Design review of an antibody Fv against translation initiation factor 5A

The starting design is an antibody Fv that sits across several strands of translation initiation factor 5A from Archaeoglobus fulgidus and reaches an acidic loop. Every structure and outcome here is a computed prediction, and none has been measured.

Target: MKQQVEVRQLREGGYVVIDDEPCEILSISVSKPGKHGAAKARIDAIGIFDSQKRSIVQPVTAKIYVPIVERKRAQIISVTGNVAQLMDLETYETFELEVPEELKDKMEQGREVIYLESLGKRKIERMA

Starting design: VH: QITLKESGPTLVKPTQTLTLTCTFSGFSLSTRGIGVSWIRQPPGKALEWLASILYNDRRLYNPSLKSRLTVTKDTSKNQVVLTMTNMDPVDTATYYCARATIKSSDYWGQGTLVTVSS VL: DIQMTQSPSSLSTSVGDRVTITCRASQDVNFYLAWYQQKPGKAPKLLIYDGTKLQSGVASRFSGSGSGTDFTFTISSLQPEDVATYFCQQDSGPPLTFGQGTKLEIK

Structure prediction before any mutation:
């Protein structure tokens, strides 16, 4: 799910959709190209799921999509190699996600994680 | 004043594990968009990116070396640690740490030469 | 992985000459391309980022142009202190990859 906002409403540390990917905003630079032109913002962002840089330049009055980013709790059911089987603690849905390299020493059966969900994509963010 | 410095052994034997520490000052690894990268350069050869660790603790590894690499950070000590297992003579290189930003790698340590030899 | 191909591999020219080095990416990297200078026994120094932007404290005789897959680095008037190896690097995302370098010498 996503919502439209004006570019002027965006802030660093927030989110933006660029090329259909949910991204974390790293910096916003605003400039006014002339006396009569609308101010423009350059948004530099990094993909939440793919770590790829993305940039966009838009007038501050333009509409842009902001993704819904949810943080949910899951219990670790099992870990096999670099894949964890998880169960969402509200819905009891089970699913598999890759174990993040930064968490591989902490991922044990029975422990809980926080995972991100946005635009149909999921990843493990941290231990709960 | 931003600085980075690599420290660790300069000579290791084949099969041993290399541990290098990057000690930096003048910036925080907690700042959004900031990271530290490890990059090596064999004598007379191109630079090769090894790993990065980011402000949000995300860790990224060169896929060709991923099974051998671990990168960690201690933000309170301004340190990043690289561990590389099963060293081989072909891993002889100068190892650098560098600050990673959205503007590329803008500050580099002096490098440390690591020789892998029996 | 995005392969970076630099040309030429070496170049010998005279003080005051214009120097041009090219870099080609195997895939579109937008403008996420950096140029580094490396002198013998020293760490690389960032000169150009985002394809065209001059890093703070870098002499104005250095410049970069291009986007997408084809990039050019230029020294408008070679100085003796510019003897070095020059590398391009794509910085669009992991894995980060470097060109093989161009060794620049003075005749």

Numbering is sequential along each chain. Binder residues are marked heavy or light, and all others are the target's. Heavy Arg32 and heavy Tyr55 meet Glu24, heavy Ile102 rests on Leu26, and heavy Lys66 pairs with Glu101. Light Tyr32, light Asp91 and light Ser92 gather around target Lys53, while light Asp50 pairs with Arg42. Each candidate modifies the working design, the best so far.

The first candidate swaps heavy leucine 60 to histidine, where the leucine grazes Ser51. With histidine in place, the binder is predicted to slightly outperform the start and becomes the working design. The histidine is equally peripheral, so the benefit may be indirect: heavy Arg58 gains a salt bridge to Glu102.

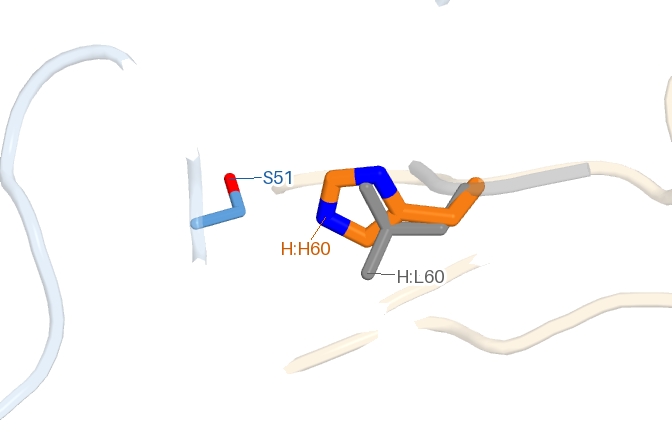
Heavy leucine 60 to histidine beside Ser51, with the old side chain gray, the new one orange and target residues blue. Only one of the repeated predictions is pictured each time, with dashes for its possible hydrogen bonds; some don't hold up in repeat predictions, and the text doesn't count them.

Heavy histidine 60 to glutamine, beside Ser51, comes with light lysine 53 to threonine, replacing a positive charge near Arg42. The computed binding verdict is steady, and neither swap is kept. The threonine makes no lasting contact, and losing the bridge to Glu102 may offset any relief from repulsion.

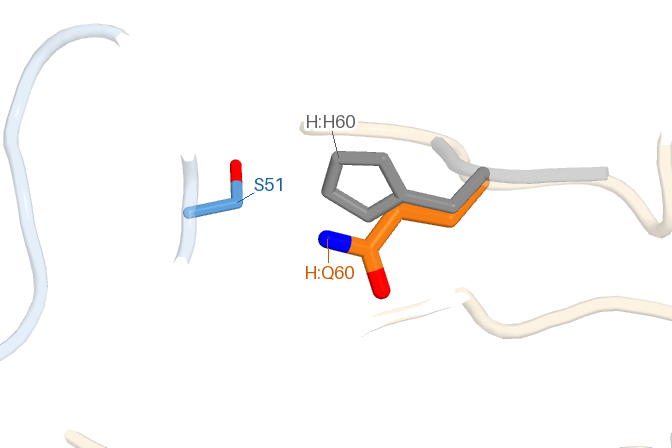
Heavy histidine 60 to glutamine beside target Ser51.

Light phenylalanine 31 to lysine replaces a ring against Arg42 and Ser55, while light tyrosine 32 to phenylalanine removes a hydroxyl from a residue bonded to Ser55. The pair is expected to leave the complex about as stable and is dropped. The ring at light 32 still covers Lys53 and Arg54, and the lysine now bonds to Ser55, perhaps compensating.

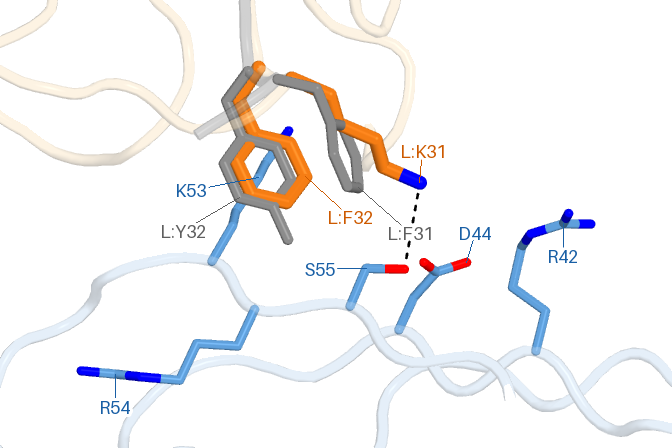
Light tyrosine 32 to phenylalanine and light phenylalanine 31 to lysine, with target Arg42, Asp44, Lys53, Arg54 and Ser55.

Heavy arginine 58 to tyrosine replaces the partner of Glu102, and heavy isoleucine 102 to tyrosine changes the packing against Leu26 and Asp44. With both in place, the binder is predicted to fall far below the working design. Heavy Tyr102 lies against Ser27 instead, and the bridges to Glu101 and Glu102 disappear. The rings may be too bulky, though neither can be blamed alone.

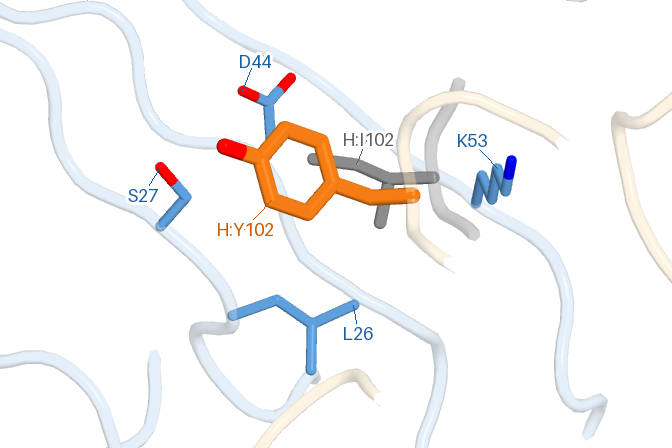
Heavy isoleucine 102 to tyrosine, with target Leu26, Ser27, Asp44 and Lys53.

Heavy tyrosine 55 to isoleucine replaces a hydrogen-bond partner of Glu24, and light glycine 93 to serine adds a side chain near Ser51 and Gln52. Modelled binding worsens. The isoleucine reaches Leu26 and Ile46 and the serine meets Gln52, but this packing apparently cannot repay the lost hydrogen bonds to Glu24, Gln52 and Lys53.

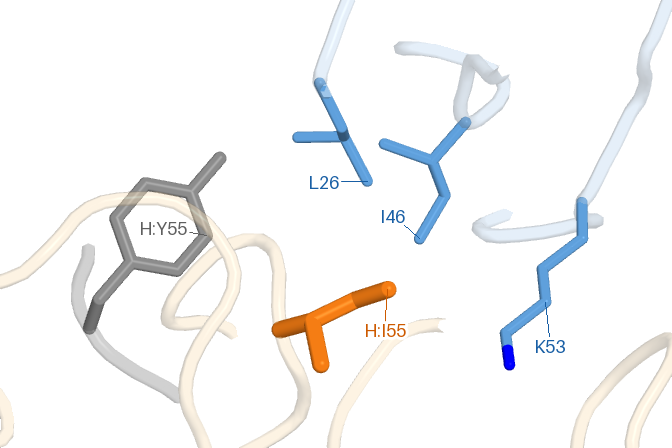
Heavy tyrosine 55 to isoleucine, with target Leu26, Ile46 and Lys53 and the old binder overlaid on the new pose.

Heavy arginine 32 to glutamine changes a residue that lies on Gly13 and Leu26 and pairs with Glu24. Light aspartate 50 to glutamate lengthens the partner of Arg42. Together they are expected to leave binding much the same, and neither is kept. The glutamine retains Leu26 and bonds to the Ile25 backbone, heavy Arg58 takes over Glu24, and the glutamate still holds Arg42, which probably evens the trade.

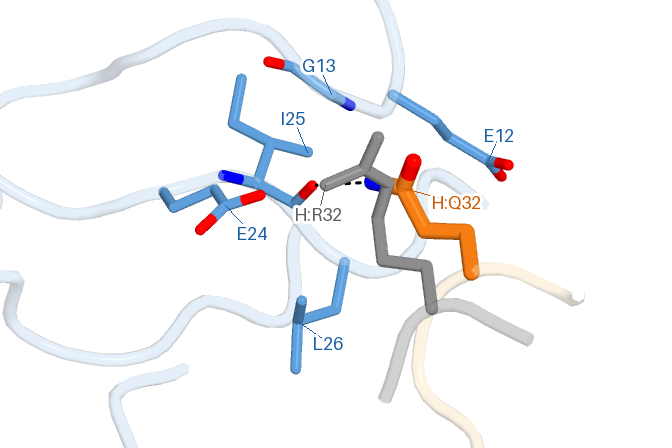
Heavy arginine 32 to glutamine, with target Glu12, Gly13, Glu24, Ile25 and Leu26.

Heavy arginine 32 to serine shortens that same partner of Glu24, alongside light serine 92 to glutamine, at a backbone bond to Lys53. So changed, the binder is predicted to underperform the working design. The backbone bond survives, but heavy Ser32 hardly reaches the target, suggesting that it is too short to substitute as glutamine does.

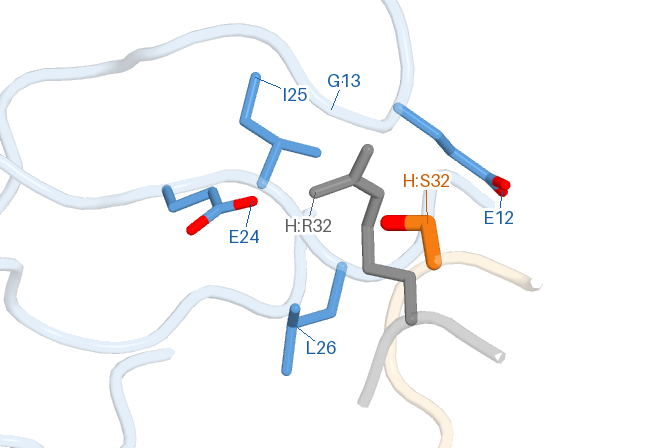
Heavy arginine 32 to serine, with target Glu12, Gly13, Glu24, Ile25 and Leu26.

Light tyrosine 32 to glutamate replaces the ring contacting Lys53, Arg54 and Ser55, while light glycine 93 to asparagine enlarges a residue skimming Ser51 and Gln52. The computed binding verdict is far worse. No reliable pose emerges, so the new contacts are unknown. Losing the ring is a plausible cause, but losing the flexible glycine may also matter.

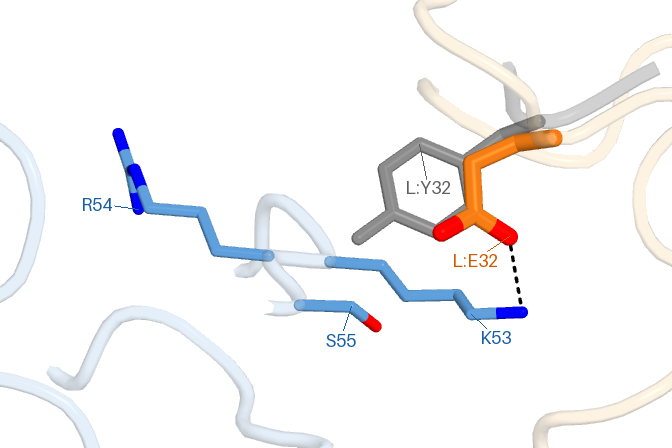
Light tyrosine 32 to glutamate, with target Lys53, Arg54 and Ser55.

Heavy threonine 101 to glutamine alters a residue that only brushes Lys53. The swap is expected to leave the complex no stronger or weaker and is set aside. A backbone bond to Lys53 appears, perhaps balanced by packing lost elsewhere at Asp44 and Arg42.

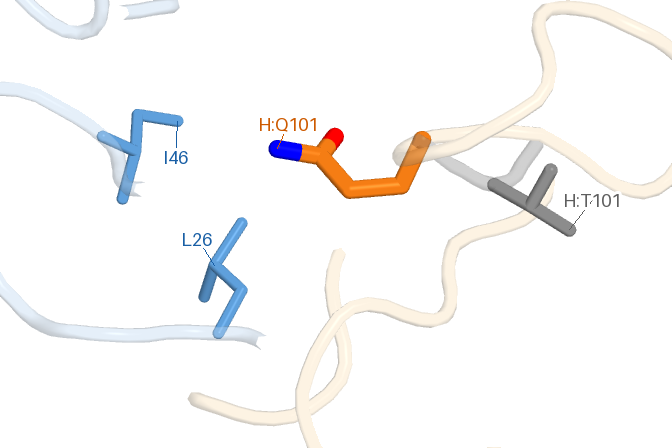
Heavy threonine 101 to glutamine, with target Leu26 and Ile46.

Heavy arginine 58 to glutamine removes a charge that pairs with Glu102 but lies near Lys123. It comes with light phenylalanine 31 to lysine, at the ring against Arg42 and Ser55. With these in place, the binder is predicted to outperform the working design, and both carry forward. The glutamine makes little contact and the lysine sits near the like-charged Arg42, so the contacts offer little explanation. Relief of repulsion from Lys123 is one possibility.

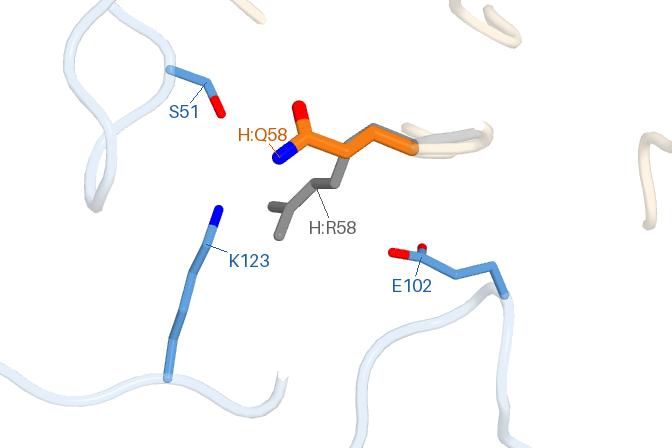
Heavy arginine 58 to glutamine, with target Ser51, Glu102 and Lys123.

Heavy aspartate 57 to asparagine neutralizes a residue at the fringe of Glu102. Modelled binding holds steady, and the aspartate stays. The asparagine is just as marginal, probably too loosely engaged for the charge to matter.

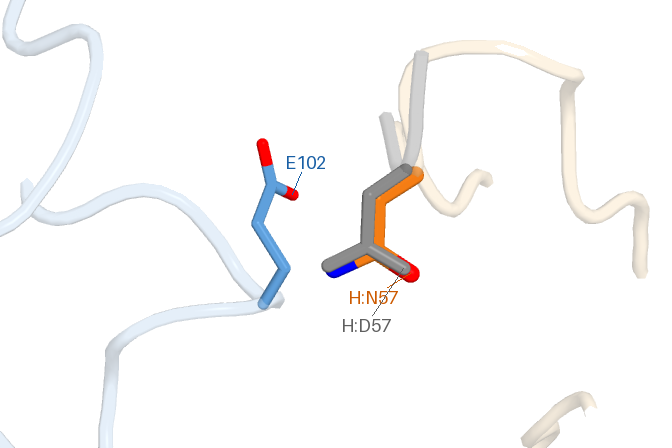
Heavy aspartate 57 to asparagine beside target Glu102.

Heavy threonine 101 to tryptophan and light lysine 31 to tyrosine put rings where the old residues brush Lys53 and approach Arg42, respectively. The pair is expected to weaken the complex. Yet the tryptophan meets Ile46 and the tyrosine bonds to Arg42 and Ser55. Heavy Arg59 loses a backbone bond to Glu102, but it does so harmlessly in the previous candidate, leaving this result unexplained.

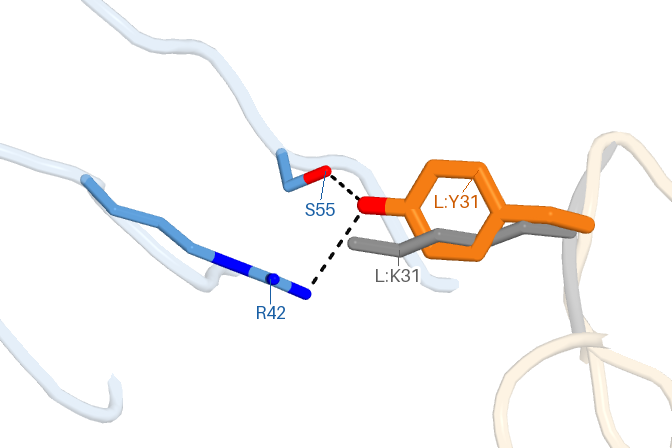
Light lysine 31 to tyrosine, with target Arg42 and Ser55.

Heavy lysine 103 to tyrosine replaces a residue scarcely touching Lys53, and light serine 92 to leucine replaces one bonded to Gln52 and the Lys53 backbone. With both in place, the binder is predicted to outperform the working design and succeeds it. The tyrosine lies against Ile46, Ser51 and Lys53 and bonds to the Ser51 backbone. The leucine rests on Gln52 and keeps the backbone bond. Added buried surface probably helps, and either swap could contribute.

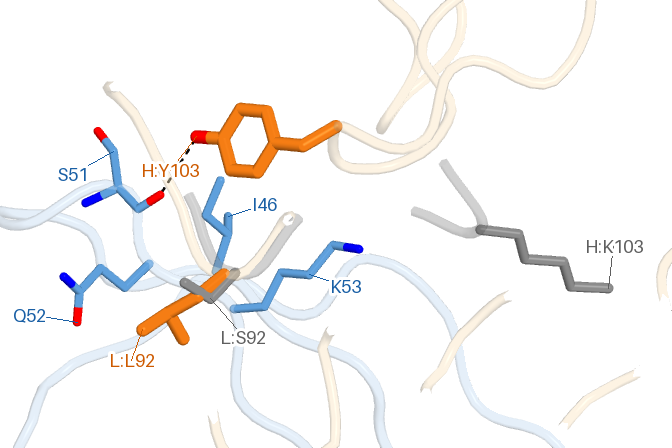
Light serine 92 to leucine and heavy lysine 103 to tyrosine, with target Ile46, Ser51, Gln52 and Lys53.

Heavy tyrosine 103 to tryptophan enlarges the ring on Ile46, Ser51 and Lys53. The computed binding verdict is steady, so tyrosine stays. Tryptophan still covers Ile46 and Lys53 and bonds to the Ser51 backbone, suggesting that either ring with a hydrogen-bond donor serves.

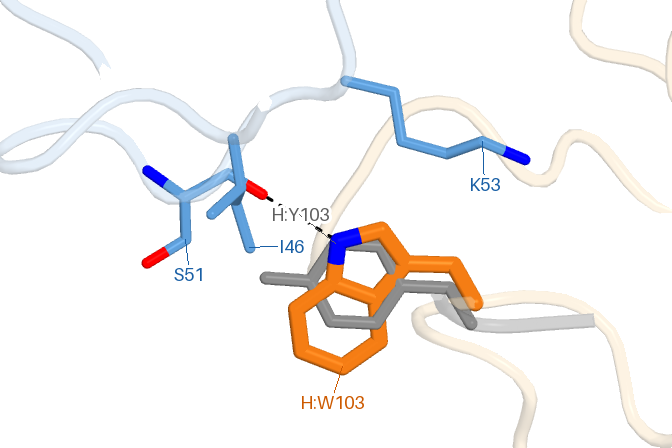
Heavy tyrosine 103 to tryptophan, with target Ile46, Ser51 and Lys53.

Heavy tyrosine 103 to aspartate offers the same patch a short acid. This swap is expected to weaken the complex. The aspartate loses Ile46 and Ser51 and only grazes Lys53, so the site appears to reward packing and reach over an opposite charge.

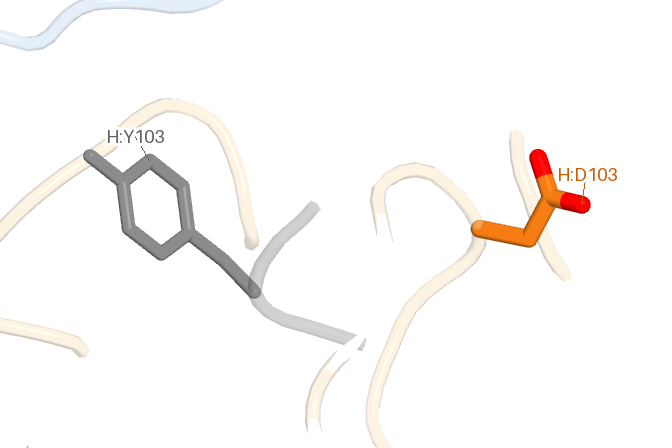
Heavy tyrosine 103 to aspartate, with the old binder overlaid on the new pose and no target residue near enough to draw.

Heavy serine 104 to tyrosine, at the edge of Lys53, accompanies light aspartate 50 to threonine, at the salt bridge to Arg42. With these swaps, the binder is predicted to slightly underperform the working design. The tyrosine remains peripheral and the threonine finds no stable partner, making the lost bridge a likely cost.

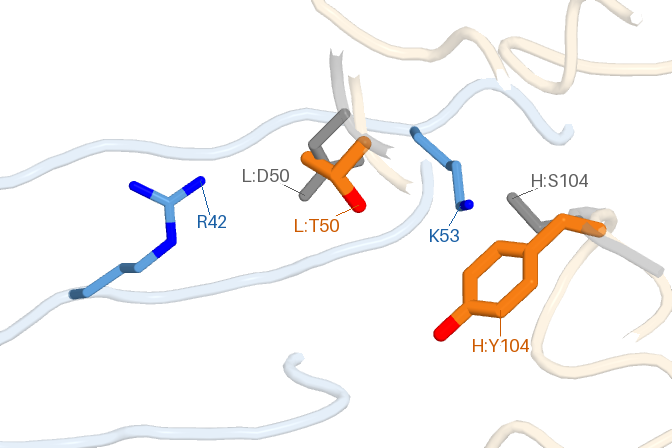
Light aspartate 50 to threonine and heavy serine 104 to tyrosine, with target Arg42 and Lys53.

Light tyrosine 32 to tryptophan enlarges the ring along Lys53, Arg54 and Ser55, while light aspartate 91 to glutamine neutralizes the partner of Lys53. They are expected to leave binding about level and are not kept. The glutamine largely lets go, but the tryptophan covers the same stretch and light Asp50 picks up Lys53, which may compensate.

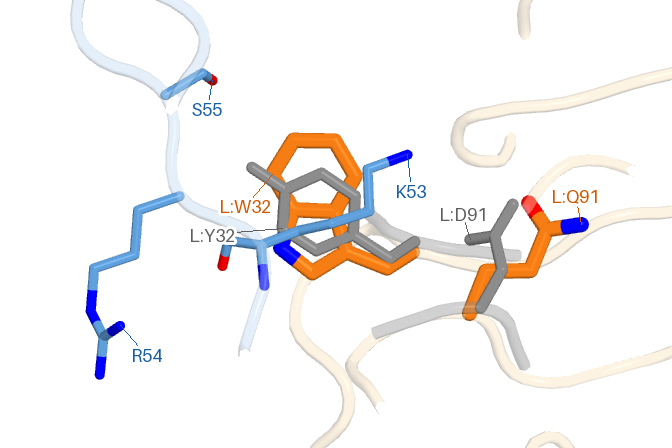
Light tyrosine 32 to tryptophan and light aspartate 91 to glutamine, with target Lys53, Arg54 and Ser55.

Heavy aspartate 57 to arginine and heavy glutamine 58 to serine change two residues on the margin of Glu102. Modelled binding is steady, and the working design stands. Both replacements make only glancing contact, which probably explains the tolerance.

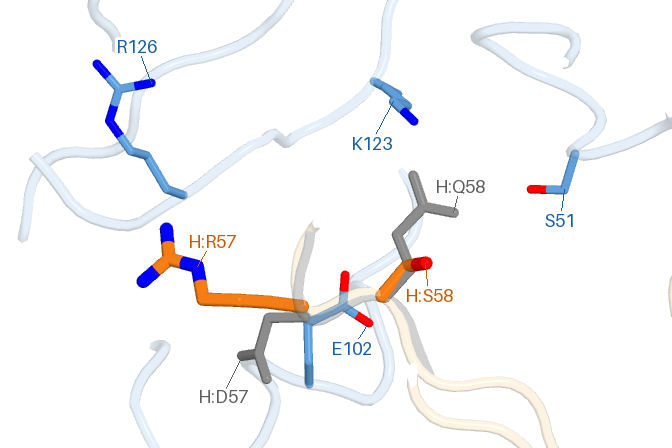
Heavy glutamine 58 to serine and heavy aspartate 57 to arginine, with target Ser51, Glu102, Lys123 and Arg126.

Heavy arginine 32 to aspartate reverses the charge that pairs with Glu24 and lies over Gly13 and Leu26. The swap is expected to weaken the complex greatly. The aspartate holds no lasting contact, probably because it is both too short to pack and repelled by Glu24.

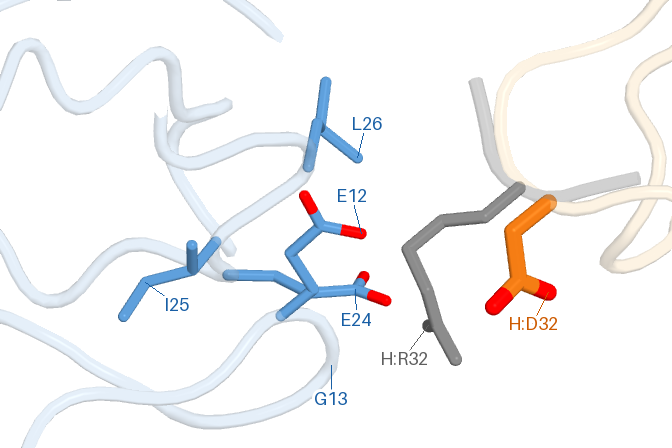
Heavy arginine 32 to aspartate, with target Glu12, Gly13, Glu24, Ile25 and Leu26.

The best design overall carries heavy His60, heavy Gln58, heavy Tyr103, light Lys31 and light Leu92. It is predicted to bind far better than the start, with a confidently modelled interface.

Final design: VH: QITLKESGPTLVKPTQTLTLTCTFSGFSLSTRGIGVSWIRQPPGKALEWLASILYNDQRHYNPSLKSRLTVTKDTSKNQVVLTMTNMDPVDTATYYCARATIYSSDYWGQGTLVTVSS VL: DIQMTQSPSSLSTSVGDRVTITCRASQDVNKYLAWYQQKPGKAPKLLIYDGTKLQSGVASRFSGSGSGTDFTFTISSLQPEDVATYFCQQDLGPPLTFGQGTKLEIK

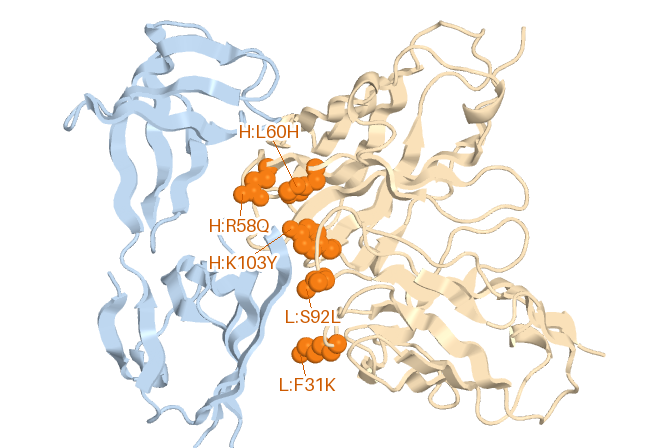
The whole final complex, with the target pale blue, the binder pale orange and side chains that differ from the start as orange spheres.

The predictions favor a binder that encloses target Lys53 and hydrogen-bonds along its strand. That means tyrosine or tryptophan at heavy 103, an aromatic ring at light 32, and backbone bonds from heavy Ile102 and light 92, where leucine also packs against Gln52. Acids at light 50 and light 91 suit Arg42 and Lys53, although the latter acid can go when tryptophan occupies light 32.

Around Glu24 and Leu26, they favor a long polar side chain at heavy 32, either arginine or possibly glutamine, supported by heavy Tyr55. Heavy Arg59, heavy Tyr61 and heavy Lys66 hold the acidic loop, though none is varied here. Heavy 58 does well with neutral glutamine or serine, and heavy 57 tolerates either charge.

The clearest things to avoid are aspartate at heavy 32 or heavy 103. Paired swaps also argue, less directly, against serine at heavy 32, glutamate at light 32, isoleucine at heavy 55, replacing light Gly93, and large rings at heavy 58, heavy 101 or heavy 102.